Shaping a nanobody against a Neisseria MoaD/ThiS family protein

A tryptophan sits in a loop at one edge of this site on a MoaD/ThiS family protein from Neisseria. Beside it runs a short helix, followed by a second loop. The binder is a 123-residue nanobody, numbered sequentially along its chain. All structures and outcomes here are computed predictions, not measurements.

Target: MITILYFGVLKQQLNTEREEINWSGGTGSELLALLNSRGGEWAQYLNTQYIFRLVINKKISSWNDIIPDNAEVGFLPPVTGG

Starting nanobody: QVQLVESGGGLVQAGGSLRLSCAASGSISSPFVRGWYRQAPGKERELVAAITRSDVTLYADSVKGRFTISRDNAKNTVYLQMNSLKPEDTAVYYCNFFLPDDTVDFYNSDTYWGKGTPVTVSS

The two are predicted to dock like this:
């Protein structure tokens, strides 16, 4: 199991602050694609990795980094007003 | 151009089993996720099962314990073993692959869904 945290506007867009999912390992890109496979708001608001920052166990990470089992994973939304 | 071809559907009695297959024709990168979806008449298309490149699986609650998704390690192929079938499982079943690209754009637009493979489960 891993815990996923949705920060900022994503919390409202997905009507979800946190969730737990089954996970045995894989990259951030694999996780993002898995969430998109749900359809709906996930497909609408999480449709590209270039908009978000990935955080694994409180460390800003690359989308190609491995998310281990039992990790805490965060999605940080884009900075507006850039 | 990628085409996804589903097969293995048919008519089966309740309690029976079917094994669906999906193969990509054409040249593609290794998918991040391979998914099975279904659409019953008058209903929205729904996710049935998905499997990541690292073999993490996701199932709809309605099929947990009855359906098993798997993939071929060497090929761009995905399978769905459907056991203990119920009339409520009657639908057209589709596969879809989520492919890597520059922006992680997902290969699930309506323009790339195949014909599907119909499954009918009778009482």
């Amino acid at each position: 199991m891993i815990t996923i945290l949705y920060f900022g506007v994503l919390k409202q867009q997905l009507n979800t602050e946190r969730e737990e999912i089954n996970w045995s390992g894989g990259t951030g890109s694999e996780l993002l694609a898995l969430l998109n496979s749900r359809g709906g708001e996930w497909a609408q608001y999480l449709n590209t990795q270039y908009i978000f920052r990935l955080v694994i166990n409180k460390k800003i990470s690359s989308w190609n980094d491995i998310i281990p089992d039992n990790a805490e994973v965060g999605f940080l939304p884009p900075v507006t007003g850039g | 151009q990628v085409q996804l071809v589903e097969s293995g559907g048919g008519l089966v009695q309740a309690g029976g089993s079917l094994r669906l297959s999906c193969a990509a024709s054409g040249s593609i990168s290794s998918p991040f996720v391979r998914g099975w979806y279904r659409q019953a008449p008058g209903k929205e298309r729904e996710l049935v099962a998905a499997i990541t490149r690292s073999d993490v699986t996701l199932y709809a609650d309605s099929v947990k314990g009855r359906f098993t998704i798997s993939r071929d390690n060497a090929k761009n192929t995905v399978y769905l073993q459907m056991n203990s079938l119920k009339p409520e499982d009657t639908a057209v079943y589709y596969c879809n692959f989520f492919l890597p690209d520059d922006t992680v754009d997902f290969y699930n637009s309506d323009t790339y869904w195949g014909k599907g493979t119909p499954v009918t489960v009778s009482s």

At the outset, the binder's CDR1 lies against the helix, CDR2 spans the helix and the target's Trp23, and CDR3 reaches the second loop. Each mutant is made from the best design so far, the incumbent, and compared with it. Replacements are always in the binder.

How would S54E/D102E change engagement, given that CDR2's Ser54 hydrogen-bonds to the target's Glu30 and CDR3's Asp102 grazes its Tyr50? Predicted engagement weakens sharply, and no reliable binding geometry emerges. A glutamate at 54 would put negative charge beside Glu30, a likely source of repulsion, though either replacement could contribute.

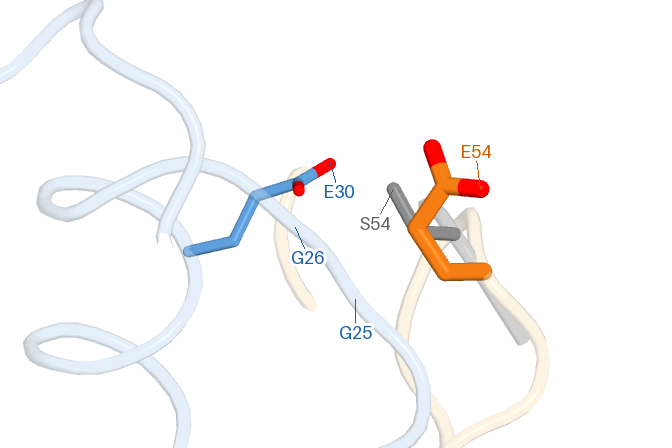
S54E near the target's Gly25, Gly26 and Glu30, with the old side chain gray, the new one orange and target residues blue. These views use one predicted model apiece and draw its polar contacts as dashes; a bond that most other predictions lack is treated as absent in the text.

True or false: S54M/F106L would boost affinity, replacing that same serine and a CDR3 phenylalanine that rests on the target's Leu32, Ala33 and Asn47? False; predicted affinity falls. Met54 meets the target's Ser24 and Gly25 instead of Glu30, and Leu106 reaches only Leu32. The binder's Arg53 gains a salt bridge to Glu30, apparently too little to offset the lost hydrogen bonds and ring contacts.

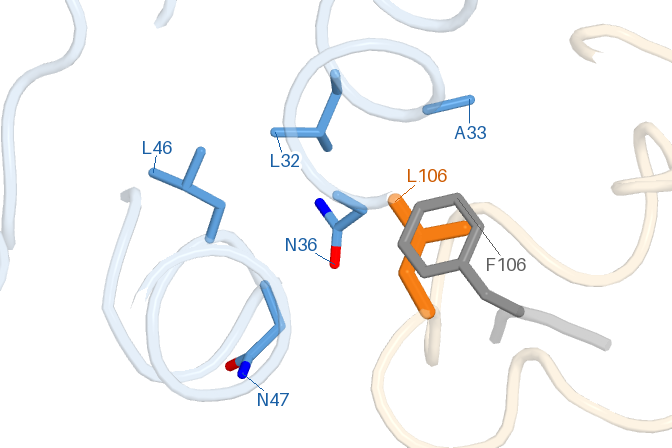
F106L beside the target's Leu32, Ala33 and Asn47.

What does D105G do to the interaction, when CDR3's Asp105 only brushes the target's Asn47? It tightens the modelled interaction, and this mutant becomes the incumbent. Gly105 just skims the target's Thr48, and the binder's Thr103 leaves Tyr50. Contacts do not explain the gain; glycine may let the loop bend more comfortably.

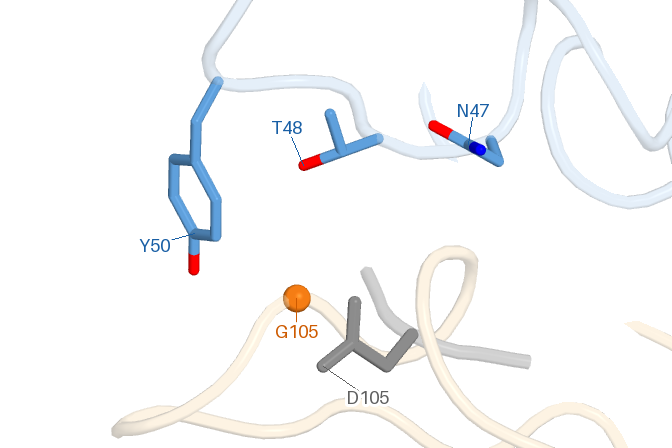
D105G near the target's Asn47, Thr48 and Tyr50.

CDR2's Arg53 leans on the target's Glu30, and CDR3's Phe98 covers its Ala33, Asn36 and Ser37. Briefly: R53L/F98G and binding? Predicted binding is badly impaired, with no dependable placement. Losing a positive charge near Glu30 and a whole ring over the helix could each be costly.

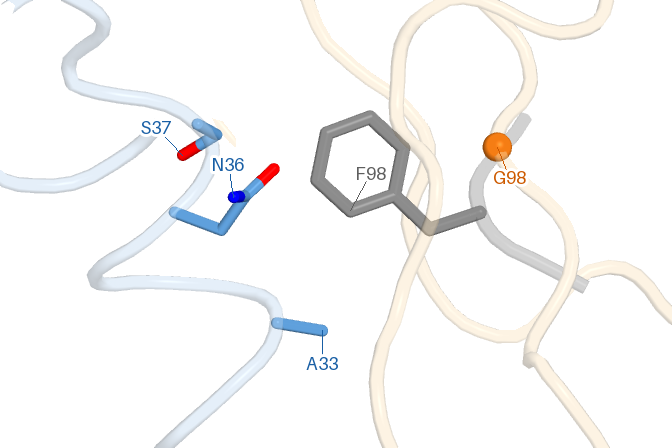
F98G opposite the target's Ala33, Asn36 and Ser37.

How would S54Q/G105D change engagement, exchanging the serine bonded to the target's Glu30 and the glycine skimming its Thr48? Engagement weakens in the model. Asp105 rests on Thr48, while Gln54, like methionine, turns to the target's Ser24 and Gly25. The binder's Arg53 again forms its salt bridge. Longer side chains seem unable to reproduce serine's bonds, but this mutant also undoes the helpful glycine.

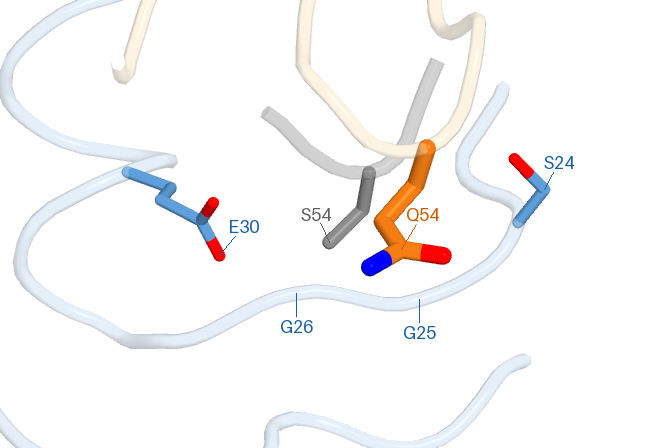
S54Q among the target's Ser24, Gly25, Gly26 and Glu30.

In CDR2, Ala50 lightly touches the target's Leu34 and Ser37, and Val56 sits against its Trp23. True or false: A50R/V56N would raise affinity? False; predicted affinity drops steeply, and the complex has no trustworthy arrangement. Arginine may be too bulky so close to the helix, and asparagine may suit the tryptophan's ring less well than valine does.

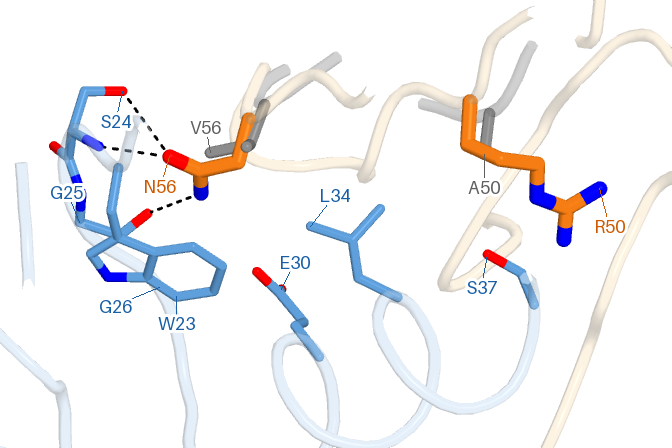
A50R/V56N with the target's Trp23, Leu34 and Ser37.

What does L58Q/T103D do, when CDR2's Leu58 lies against the target's Leu34 and CDR3's Thr103 now has no lasting partner? The predicted interaction tightens, and both replacements carry forward. Gln58 keeps the Leu34 contact and Asp103 stays free, so the contacts offer no clear explanation. Glutamine may suit a partly exposed spot, with its carbon stem against leucine and its amide in water.

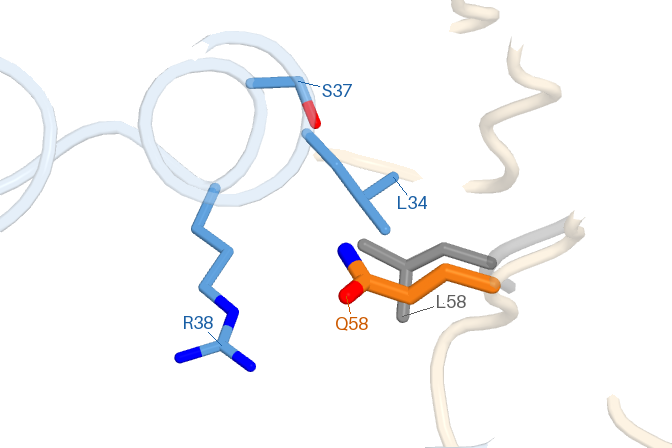
L58Q beside the target's Leu34, Ser37 and Arg38.

CDR2's Thr52 touches the target's Leu34, and the binder's Phe106 now spans Leu32, Ala33, Asn36 and Asn47 of the target. Briefly: T52I/F106L and binding? Computed binding suffers greatly, leaving no credible pose. Leucine probably cannot cover what the ring covers, and the larger isoleucine may crowd the helix.

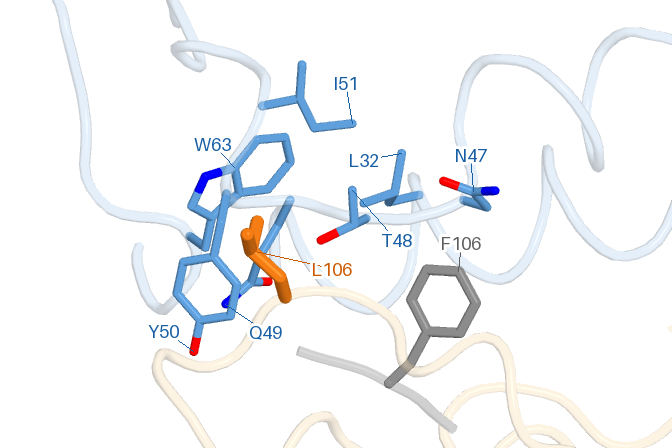
F106L, with the mutant laid onto the earlier design's pose, near the target's Leu32, Asn47 and Gln49.

How would A50N/F106L change engagement, altering the same ring and the alanine that grazes the target's Leu34 and Ser37? Predicted engagement weakens drastically, again without a settled geometry. Every mutant with Leu106 has fared poorly, as have both that enlarge Ala50. This suggests a need for the ring and little room at 50, although neither change is tested alone.

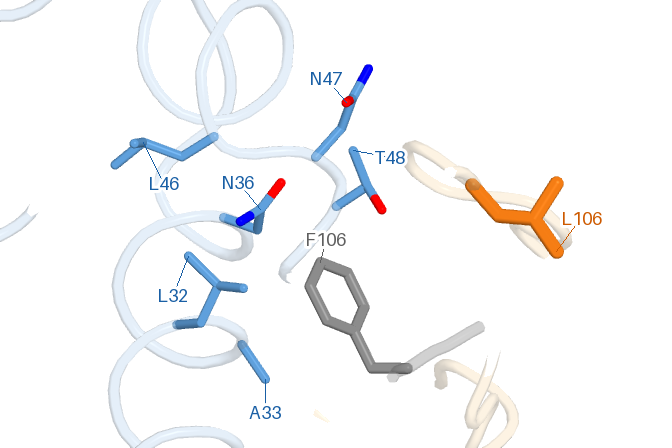
F106L, with the mutant laid onto the earlier design's pose, beside the target's Leu32, Ala33, Asn36 and Asn47.

The binder's Phe98 now lies on the target's Asn36 and Ser37, and Gly105 brushes its Gln49 and Tyr50. True or false: F98Y/G105S would boost affinity? False; expected affinity goes down. Tyr98 keeps the same partners, Ser105 has no steady one, and the binder's Arg53 slips off Glu30. The added hydroxyl on the ring finds no bond, and serine may restrict a bend that glycine allows.

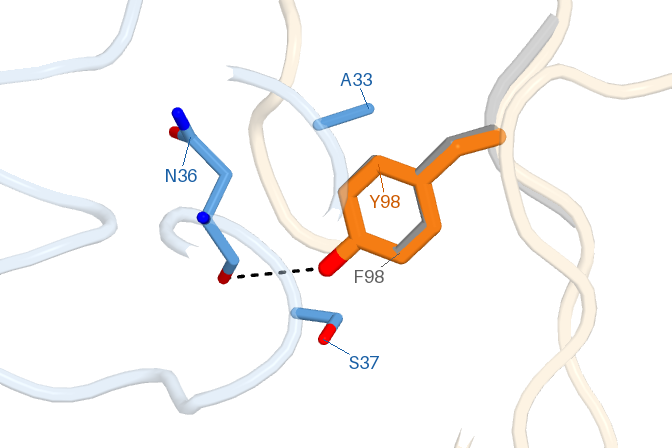
F98Y facing the target's Ala33, Asn36 and Ser37.

What does D55G/Y107G do to the interaction, when neither CDR2's Asp55 nor CDR3's Tyr107 steadily touches the target? It tightens the computed interaction, and both glycines join the incumbent. Gly55 remains out of contact, Gly107 skims the target's Asn47 and Thr48, and the backbone of the binder's Arg53 gains a hydrogen bond to Glu30. The loops may settle more easily, and removing Asp55 may ease repulsion from Glu30.

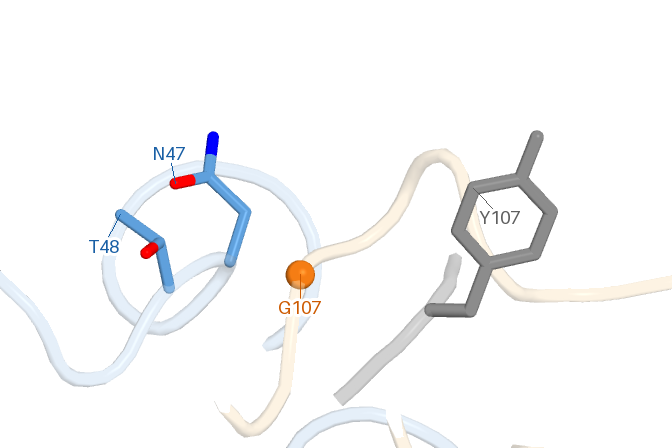
Y107G, with the old binder laid onto the new pose, near the target's Asn47 and Thr48.

CDR1's Val33 rests on the target's Ala33 and Leu34, and the binder's Val56 on Trp23. Briefly: V33L/V56T and binding? There is essentially no predicted effect, so the incumbent stays. Thr56, shaped like valine but bearing a hydroxyl, keeps Trp23 and hydrogen-bonds to the backbone of the target's Ser24. Leu33 extends to the target's Ser37, but the framework's Tyr37 loses its bond there. Gain and loss may cancel.

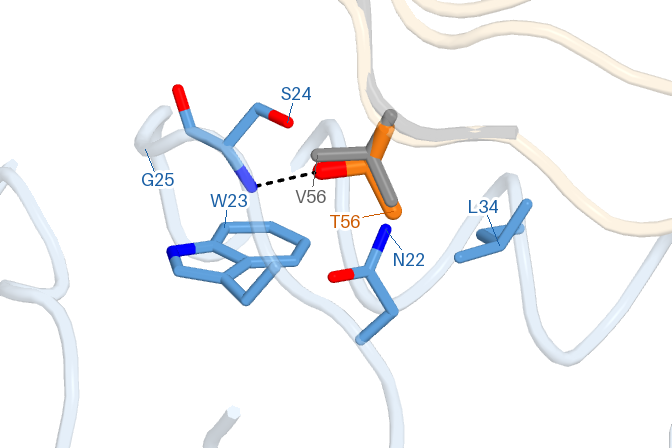
V56T beside the target's Trp23, Ser24 and Leu34.

How would V56T/D110E change engagement, replacing the valine on the target's Trp23 and a CDR3 aspartate with no steady contact? Modelled engagement weakens. Thr56 again bonds to Ser24, and Glu110 stays free. Other contacts shuffle: the binder's Gln58 gains a bond to Ser37, while its Arg53 loses the one to Glu30 and its Phe98 leaves Ser37. Glu110 might disturb CDR3 indirectly, but the cause is unclear.

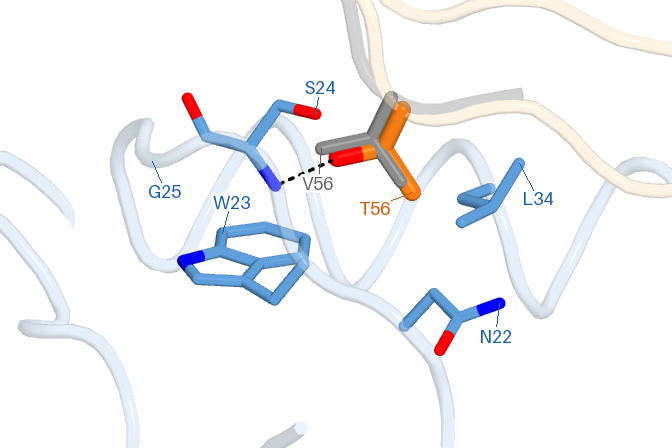
V56T near the target's Asn22, Trp23 and Ser24.

True or false: V56T/V104D would boost affinity, changing the valine on the target's Trp23 and a CDR3 valine now against its Tyr50? True; predicted affinity rises, and both replacements are kept. Thr56 touches Trp23 and Leu34 and bonds to Ser24. Asp104 merely grazes the target's Ser29, while the binder's Asp101 now hydrogen-bonds to Tyr50 and its Gln58 to the Leu34 backbone. Arg53 loses its backbone bond to Glu30. Since Thr56 has mixed results, a CDR3 rearrangement may matter, but the credit belongs to the pair.

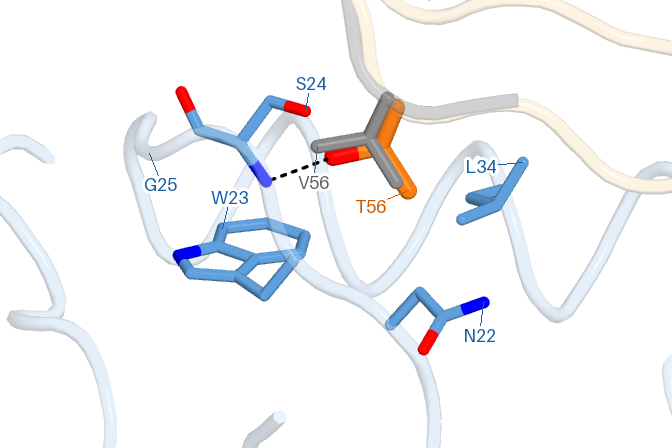
V56T with the target's Trp23, Ser24, Gly25 and Leu34.

CDR1's Phe32 covers the target's Ser29, Glu30 and Ala33, and the binder's Phe98 meets Ser37. What does F32Y/F98T do to the interaction? It loosens the predicted interaction severely, and no convincing complex forms. Threonine, like glycine earlier, may leave a gap at 98, and tyrosine's hydroxyl may fit poorly against the helix.

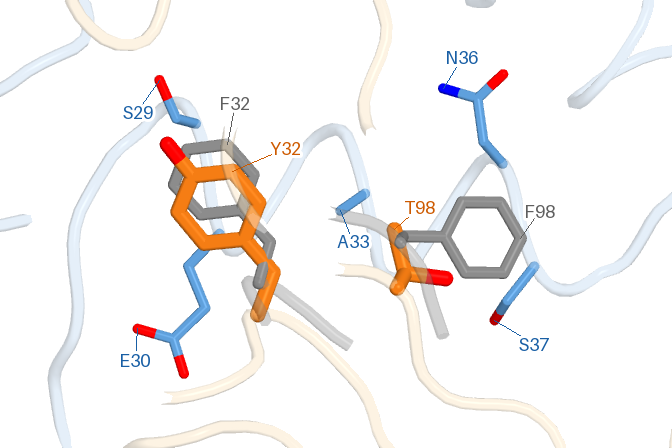
F32Y/F98T along the target's Ser29, Glu30, Ala33, Asn36 and Ser37.

The binder's Gly107 only skims the target's Asn47 and Thr48. Briefly: G107I and binding? Predicted binding is about the same, and the incumbent stays. Ile107 lies against Thr48 without clear benefit, which suggests that this position has room and does not require glycine's flexibility.

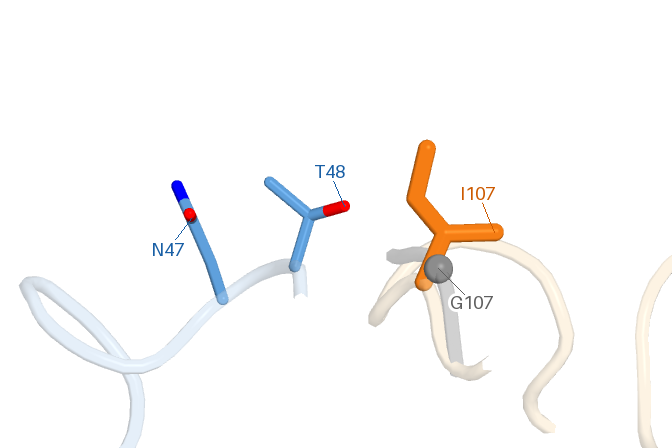
G107I next to the target's Asn47 and Thr48.

The best design overall carries D55G/V56T/L58Q/T103D/V104D/D105G/Y107G. It is predicted to bind far better than the starting nanobody, with a confidently modelled interface.

Final nanobody: QVQLVESGGGLVQAGGSLRLSCAASGSISSPFVRGWYRQAPGKERELVAAITRSGTTQYADSVKGRFTISRDNAKNTVYLQMNSLKPEDTAVYYCNFFLPDDDDGFGNSDTYWGKGTPVTVSS

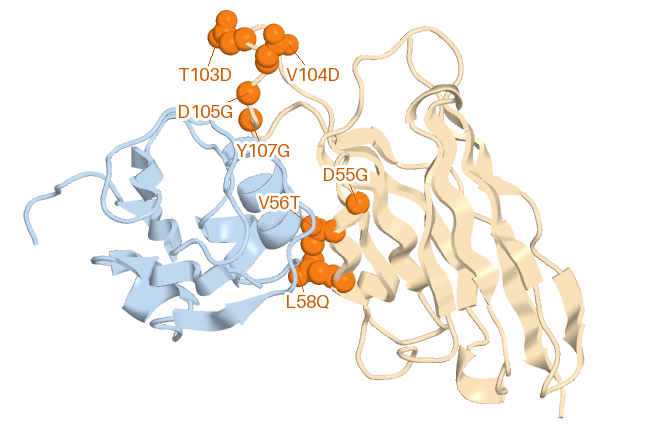
The whole final complex, with the target pale blue, the binder pale orange and side chains that differ from the start as orange spheres.

What does this target want from a binder? The predictions favor nonpolar cover for its helix, from the binder's Phe32, Val33, Phe98 and Phe106, with Thr52 against the target's Leu34. Around that cover they favor well-placed hydrogen bonds: a small Ser54 to the target's Glu30, with Arg53 alongside, the framework's Tyr37 to Ser37, Thr56 to Ser24 and Gln58 to Leu34 and Arg38. At the target's second loop, the binder's Asp101 bonds to Tyr50, and the backbones of Phe106 and Asn108 pair with Gln49 and Asn47. Glycine is favored at binder position 105, the only gain traced to a single replacement.

The predictions argue against longer side chains at binder positions 50 and 54, negative charge facing the target's Glu30, and giving up the rings at 98 and 106. Those warnings come from paired replacements, so each remains an inference.